# Editing a nanobody against a Clp R domain-containing protein

The target is a Clp R domain-containing protein from Actinomycetes, possibly represented here by a single domain. Its site combines hydrophobic helix surfaces with loops that carry prolines and basic residues.

Target sequence: MLVLDRLIAKSPFAVVVTAALEESRRRGDRRLGTEHLLLGLLHDPDSALALGIGLAEARAALDRLDRAALAALGIEVEGLRPAEVPARRGKLTLGAFTSGARAVVNEAIGGTPRPRDPAQLLRVLVKLSPPDPAADLLAELGVDREAVHRWLDSRT

Starting nanobody sequence: QVQLQESGGGLVQAGGSLRLSCKASGILFFLSDMTWYRQAPGKERELVALIDIYGDTATVDSVKGRFTISRDNVQNTVYLEMNNLKPEDTAVYYCNADDEIRGKSYWGQGTQVTVSS

Predicted starting complex, target first:
């Protein structure tokens, strides 16, 4: 029995997506979105280097975006007591993933039931455009998307 | 090709224990919600226990404290540990996988559990 066999059996792709699940739980979010996939991806050292950002930095940026979104809604909800604020819409789909996050993961895995490389996820995430939550997070963090694409291309 | 293969069923006396296994292949197991169902003769299939992709579990009241669901995402296997079995637990037990990414549901062929008085 080899340690290497254990490491190969535990896919780095699966580790990153599992970390995204834990990031959504840590935040108390009801569903896993593309923003959590990005946070999960930052648990992979190569992906973090490619993006040029750290996990703590990204968590703080997401908190800033959430506060900004609530502040924008505050104009509409400032006349309401906290207990009277309408609940956010619950999930419209079955399961834990938003439709955007499901689409991202589905594209990243392609036809394989055991994807291995987190770069597959990174490639899909950096193509997203605002108002996608991951795209907004990348913009808030000042990520150089062209540099990320060059990094991904150099891995052929 | 998706396959769910249940095992571990059999004949056991009341008060006994069994451990059911369901090994999955051809799916993204760690991103699937896993559920055990059972169907007694002449009855509709009923949910027994579930474990989601976060690892959170739920069990129906009739088996609470006696049955425990768990999962091993390395071995792509979900388990149902059944203790203090009663004749009322006699049924065919089915494994179900809900693939969160592709939105598809899969069923195993079932394993018979028979609890004698």
């Amino acid at each position: 029995m080899l340690v290497l066999d254990r490491l190969i059996a535990k896919s780095p792709f699966a580790v990153v997506v599992t970390a995204a699940l834990e990031e959504s739980r840590r935040r108390g979010d009801r569903r896993l979105g593309t923003e959590h996939l990005l946070l999960g991806l930052l648990h992979d050292p190569d992906s973090a280097l490619a993006l040029g950002i750290g996990l703590a930095e990204a968590r703080a940026a997401l908190d800033r975006l959430d506060r900004a979104a609530l502040a924008a809604l505050g104009i509409e909800v400032e006349g309401l007591r906290p207990a009277e604020v309408p609940a956010r819409r619950g999930k419209l789909t079955l399961g834990a993933f938003t439709s955007g996050a499901r689409a991202v993961v589905n594209e990243a895995i392609g036809g394989t039931p055991r994807p291995r490389d987190p770069a597959q996820l990174l490639r899909v995430l950096v193509k997203l455009s605002p108002p996608d939550p991951a795209a907004d997070l990348l913009a808030e963090l000042g990520v150089d998307r062209e540099a990320v694409h060059r990094w991904l291309d150099s891995r052929t | 090709q998706v396959q769910l293969q249940e095992s571990g069923g059999g004949l056991v006396q009341a008060g006994g224990s069994l451990r059911l296994s369901c090994k999955a292949s051809g799916i993204l197991f760690f991103l699937s919600d896993m559920t055990w169902y059972r169907q007694a003769p002449g009855k509709e299939r009923e949910l027994v226990a579930l474990i989601d992709i976060y690892g959170d579990t739920a069990t129906v009241d009739s088996v609470k404290g006696r049955f425990t669901i768990s999962r091993d995402n390395v071995q792509n296997t979900v388990y149902l540990e059944m203790n203090n079995l009663k004749p009322e637990d006699t049924a065919v037990y089915y494994c179900n996988a809900d693939d969160e990414i592709r939105g598809k549901s899969y069923w195993g062929q079932g394993t018979q559990v028979t609890v004698s008085s």

Numbering is sequential along each chain and follows no antibody scheme. All structures and binding effects are computational predictions, not measurements.

In the starting design, the binder's CDR1 lays Leu28, Phe30 and Leu31 on largely nonpolar surface. In CDR2, Ile53 and Tyr54 meet target Leu21, and Asp56 pairs with target Arg25. In CDR3, Glu100 and Ile101 rest against target Phe97. Each step edits the running best.

## The CDR1 and CDR2 contacts

The first step is D56N, and the variant's predicted affinity is lower than that of the starting design. Binder Asp56 forms a salt bridge with target Arg25, whereas asparagine rests against target Arg89. A hydrogen bond from binder Arg102 to the backbone of target Gly110 also disappears. Since asparagine keeps the size of aspartate, the missing charge is the likely cause. Asp56 stays.

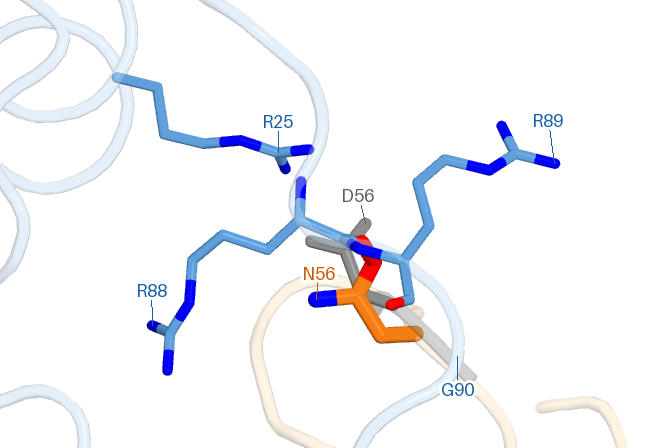
D56N, with the old side chain in gray, the new one in orange, and target Arg25, Arg88, Arg89 and Gly90 in blue. The close-ups each come from a single predicted structure, whose polar contacts are dashed; the text follows the consensus of the predictions, so the two can differ.

The L28V variant looks, in the model, like a better binder than the running best. Leucine and valine at this CDR1 position both lie against target Ile109, Pro113 and Pro115, so the contacts do not explain the gain. The shorter, less flexible valine may fit more easily beside the rigid prolines. L28V is carried forward.

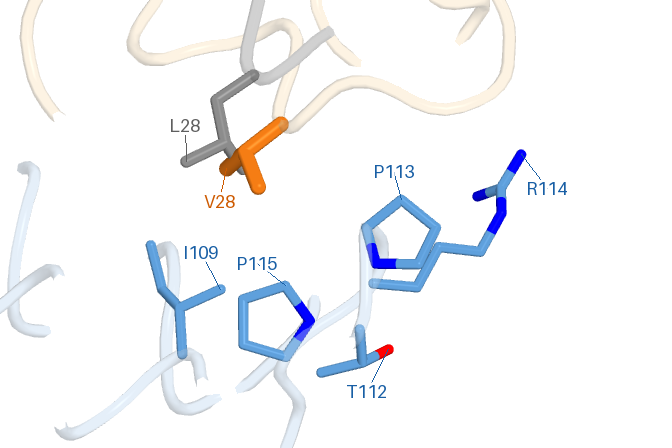
L28V beside target Ile109, Pro113 and Pro115.

On this prediction, F30Y/T57I/G103L would make binding stronger. In CDR1, Tyr30 keeps the phenylalanine's contacts with target Ala14 and Val17 but not Phe13. CDR2 position 57 has no lasting contact before or after. In CDR3, Leu103 reaches target Arg102, which glycine did not. Binder Ile101 also gains target Ile109, while binder Arg102 loses its bond to target Gly110. Added nonpolar contact may account for the gain, though no single edit can be credited. All three are kept.

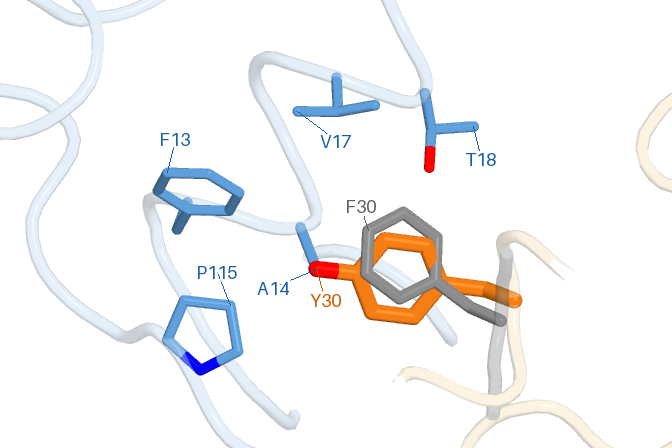
F30Y beside target Phe13, Ala14 and Val17.

With D52E, computed affinity is lower than that of the running best. Asp52 in CDR2 has no persistent partner on the target, and the longer glutamate only grazes target Lys91. Extending the acid toward this basic loop yields no salt bridge, and the contacts leave the loss unexplained. The edit is dropped.

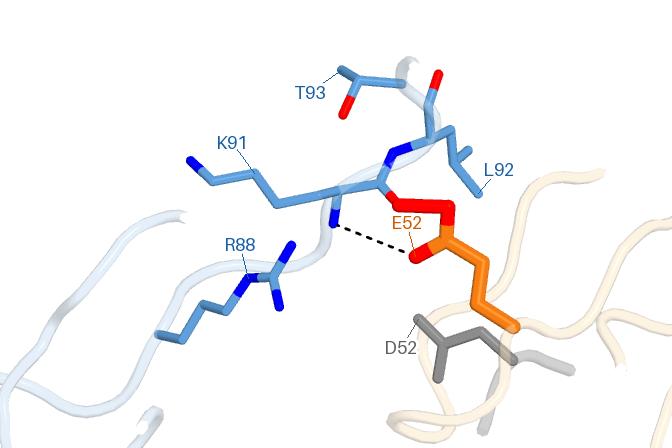
D52E with target Arg88, Lys91, Leu92 and Thr93.

The L31G variant is modelled as a far worse binder than the running best. Leu31 in CDR1 lies across target Val17 and Phe97, and with glycine there the nanobody cannot be placed reliably on the target. Removing the side chain probably empties a central hydrophobic contact and may also loosen the loop. Leu31 is retained.

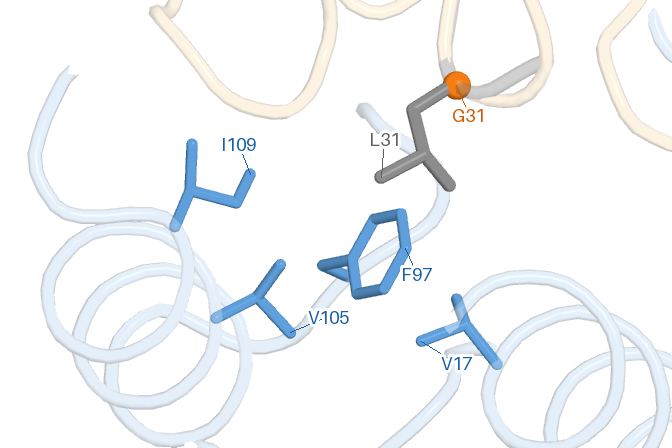
L31G, overlaid on the earlier design's pose, with target Val17, Phe97, Val105 and Ile109.

Y30V is predicted to make binding much weaker. Binder Tyr30 covers target Ala14 and Val17, but valine reaches only Ala14. Binder Val28 and Ile101 both lose target Ile109, although framework Val74 picks up target Ala9. The aromatic ring may therefore help seat the neighbouring side chains as well as cover the helix. The running best is unchanged.

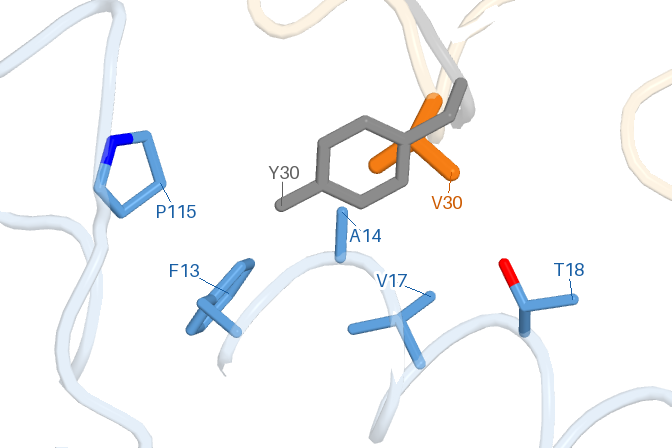
Y30V near target Phe13, Ala14, Val17 and Thr18.

## The surface under CDR1 and CDR3

For G26K/L31A/I101V, predicted affinity is far lower than that of the running best. Before the step, binder Gly26 only brushes target Pro113, Leu31 covers target Val17 and Phe97, and Ile101 sits among target Phe97, Arg102, Val105, Asn106 and Ile109. The variant has no dependable bound arrangement. Shortening both side chains around target Phe97 plausibly hollows out the interface, but the edits cannot be judged separately. None is kept.

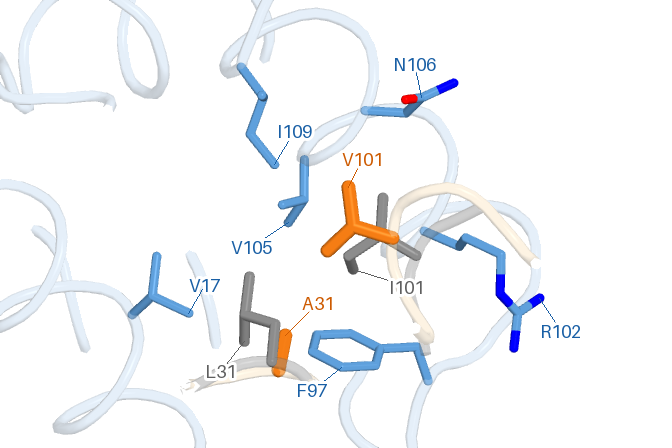
L31A/I101V, overlaid on the earlier design's pose, with target Val17, Phe97, Val105 and Ile109.

The Y30S variant looks, by computation, like a much worse binder than the running best. The small, polar serine holds neither target Ala14 nor Val17, and binder Ile101 loses target Ile109. New contacts from binder Leu50 to target Lys91 and from binder Arg102 to the target Gly110 backbone do not appear to compensate. As with valine, the likely deficit is the broad face of the ring. Tyr30 remains.

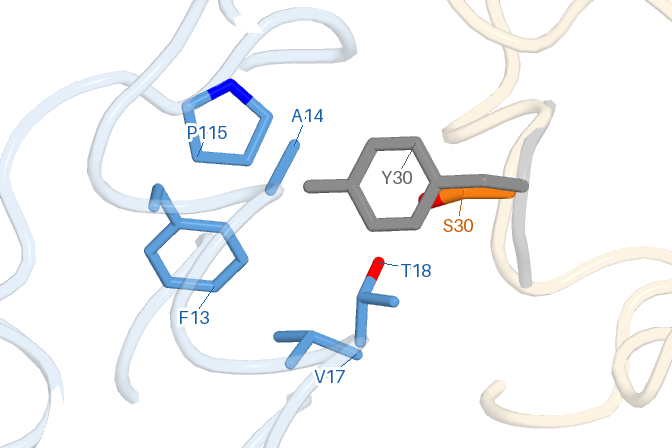
Y30S with target Phe13, Ala14, Val17 and Thr18.

According to the model, V28I/I53L/I101L would weaken binding. Binder Ile28 keeps the partners of valine. In CDR2, Leu53 holds target Leu21 and Ala96 but loses Phe97. In CDR3, Leu101 retains target Phe97 and Val105, meets Asn106 through a backbone hydrogen bond, and gives up Arg102 and Ile109. All the replacements are hydrophobic, which suggests that shape and branching matter here, although no edit is isolated. The set is discarded.

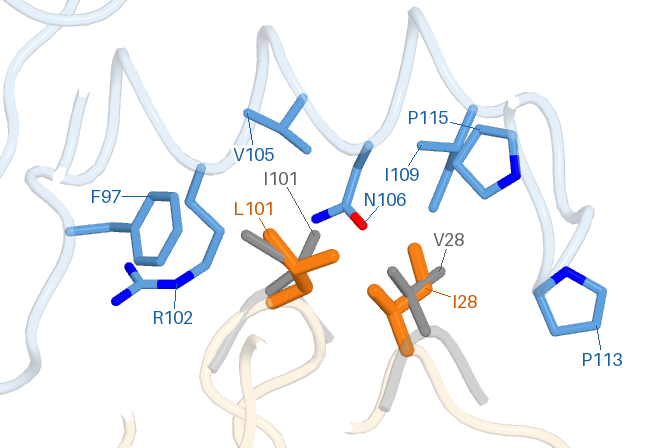
V28I/I101L with target Phe97, Val105, Ile109, Pro113 and Pro115.

## The target's loops and the edges of the site

The E100Q variant's predicted affinity is about the same as that of the running best. Like glutamate, glutamine at this CDR3 position hydrogen bonds to the backbone of target Ala96 and leans on Phe97. Packing against Ala96 and a backbone bond to target Arg102 are lost, while binder Asn96 gains a hydrogen bond to target Lys91. The charge seems dispensable, perhaps because an amide can also bond to backbone. Glu100 stays.

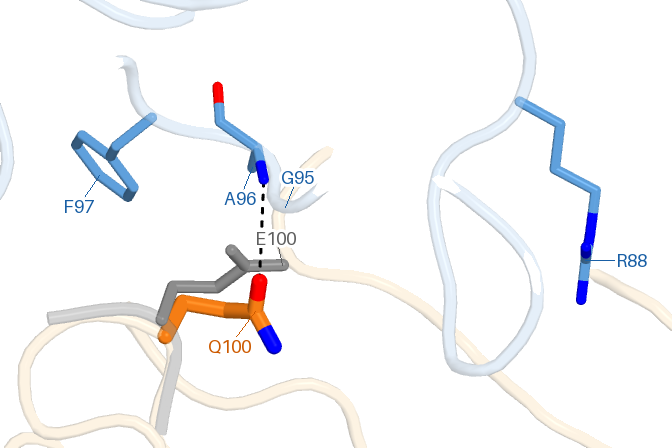
E100Q beside target Gly95, Ala96 and Phe97.

The D52V variant is predicted to be a worse binder than the running best. Binder Asp52 has no stable target contact, and valine merely skims target Leu92. Again the contacts offer little explanation. Since both a longer acid and a nonpolar residue fare worse, the short aspartate may suit the local structure of CDR2. It is retained.

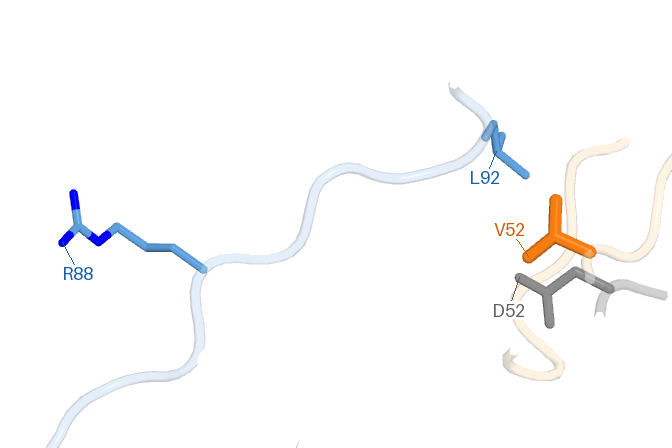
D52V with target Arg88 and Leu92.

On this prediction, V28Q/Y30L/S105N would make binding far weaker. Binder Gln28 keeps target Ile109 and Pro113 but trades Pro115 for a hydrogen bond to the Thr112 backbone. Binder Leu30 still meets target Ala14 and Val17, and CDR3 position 105 remains without a steady partner. Binder Arg102 gains hydrogen bonds to target Asn106 and the Gly110 backbone, while binder Ile101 loses target Ile109. The added polar bonds apparently cannot replace close nonpolar packing, though the share of each edit is unknown. All are dropped.

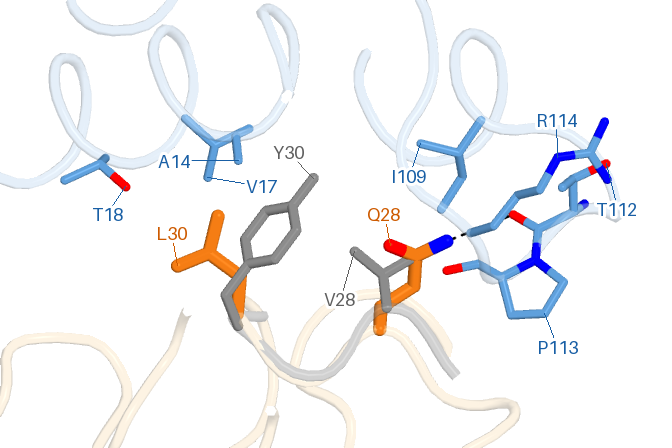
V28Q/Y30L with target Ala14, Val17, Ile109, Thr112 and Pro113.

With D33Y/N96W/D98W, modelled affinity falls below that of the running best. None of the original residues contacts the target consistently. In CDR1, Tyr33 now lies against target Thr93 and Leu94 and hydrogen bonds to the backbone of Thr93, Gly95 and Ala96. Binder Asp52 and Tyr54 also engage this loop. However, neither CDR3 tryptophan finds a steady partner, and binder Ile101 loses target Ile109. The added bulk may unsettle CDR3, so new contacts alone are a poor guide. The edits are not kept.

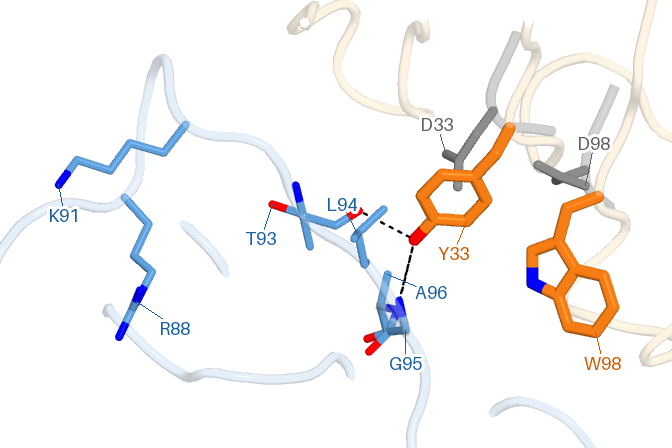
D33Y/D98W with target Lys91, Thr93, Leu94, Gly95 and Ala96.

The Y30R/L31F/Y54T variant looks, in the prediction, like a far worse binder than the running best. Binder Tyr30 and Leu31 originally cover target Ala14, Val17 and Phe97, and Tyr54 in CDR2 lies on target Leu21 and Arg25. The variant's placement is too uncertain to assign contacts. A charge on nonpolar surface, crowding at position 31 and loss of the ring at position 54 could each contribute. The running best stands.

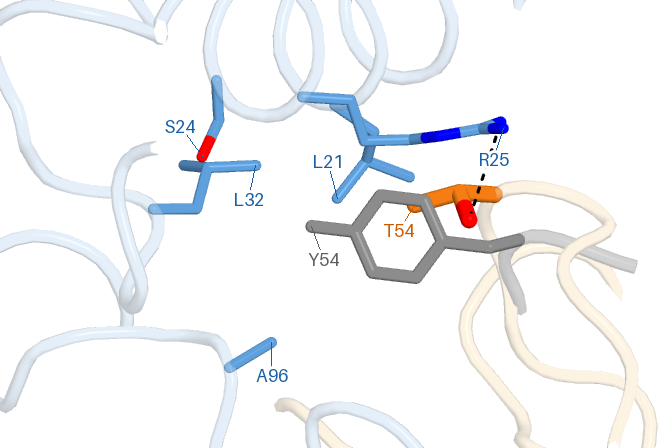
Y54T beside target Leu21, Ser24 and Arg25.

G26Y/A58Y/R102K is expected to make binding stronger. In CDR1, Tyr26 only brushes target Pro113, as glycine did. In CDR2, Ala58 scarcely reaches target Arg89, whereas tyrosine lies along Arg88, Arg89 and Gly90. In CDR3, Lys102 replaces the arginine's glancing contacts with a hydrogen bond to target Asn106. Binder Thr35 also gains a hydrogen bond to target Lys91, and binder Leu47 and Leu50 close against the same lysine. Aromatic rings pack well against arginine, so a fuller hold on this basic loop is a plausible cause, although the edits are not tested apart. All three are carried forward.

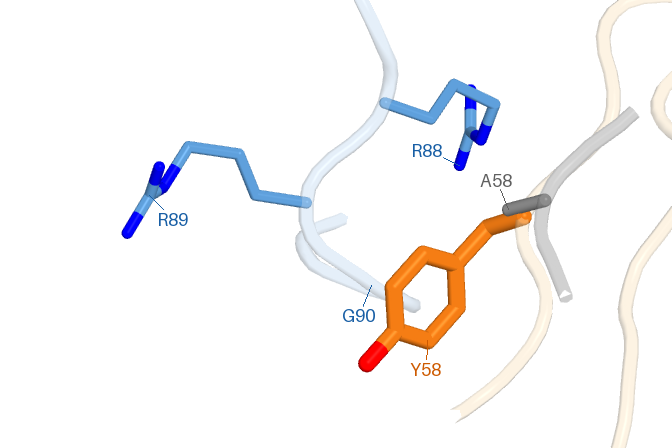
A58Y with target Arg88, Arg89 and Gly90.

The G55F variant's computed affinity is about equal to that of the running best. Gly55 in CDR2 lies just within reach of target Leu4, and phenylalanine makes no lasting contact. The ring probably finds no surface to bury at this edge of the site. The edit is not adopted.

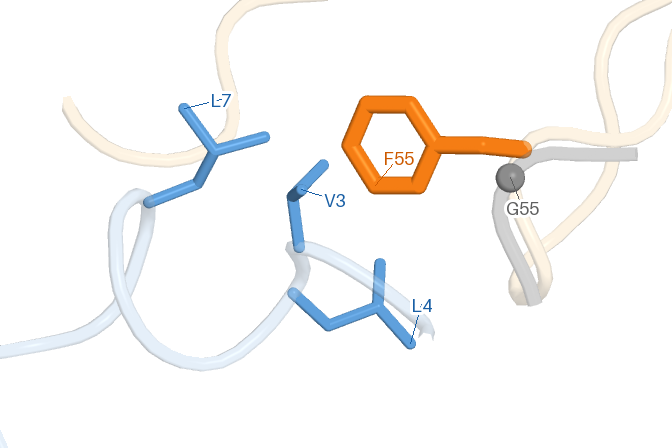
G55F near target Val3, Leu4 and Leu7.

## The whole interface

The overall best design carries G26Y/L28V/F30Y/T57I/A58Y/R102K/G103L. It is predicted to bind far better than the starting nanobody, and its interface is modelled with confidence.

Final sequence: QVQLQESGGGLVQAGGSLRLSCKASYIVFYLSDMTWYRQAPGKERELVALIDIYGDIYTVDSVKGRFTISRDNVQNTVYLEMNNLKPEDTAVYYCNADDEIKLKSYWGQGTQVTVSS

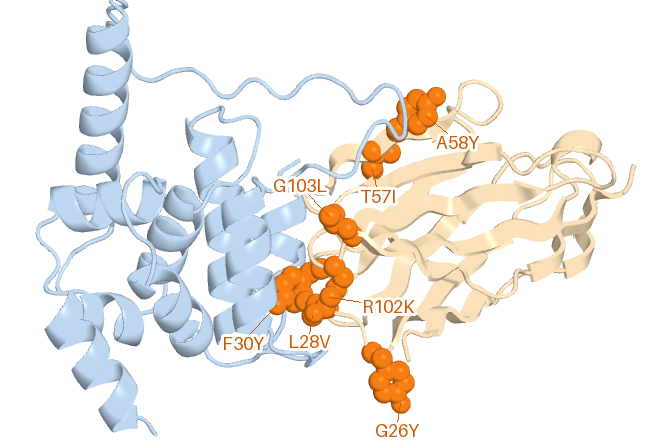
The final complex, with the target in pale blue, the binder in pale orange, and side chains that differ from the start as orange spheres.

The predictions favor a closely fitted hydrophobic centre over target Val17, Leu21, Phe97 and Ile109. On the binder, this means a compact valine at position 28, an aromatic ring at 30 and leucine at 31. Ile53, Tyr54 and Ile101 complete that surface, though the evidence for them comes from combined edits.

Around the centre, the predictions favor acidic and aromatic partners for the target's basic residues. In the final model, binder Asp56 pairs with target Arg25, binder Asp52 with target Arg88, and binder Asp98 with target Lys91. Binder Tyr58 lies along the same basic loop, and binder Leu103 covers target Leu94 and Arg102. Binder position 100 accepts either an acid or an amide to bond with the target backbone.

The changes to avoid, on these predictions, are small side chains at binder positions 30 and 31, loss of the charge at 56, and replacement of Asp52. Extra bulk that finds no partner brings no predicted benefit, nor do hydrogen bonds gained at the expense of the hydrophobic centre.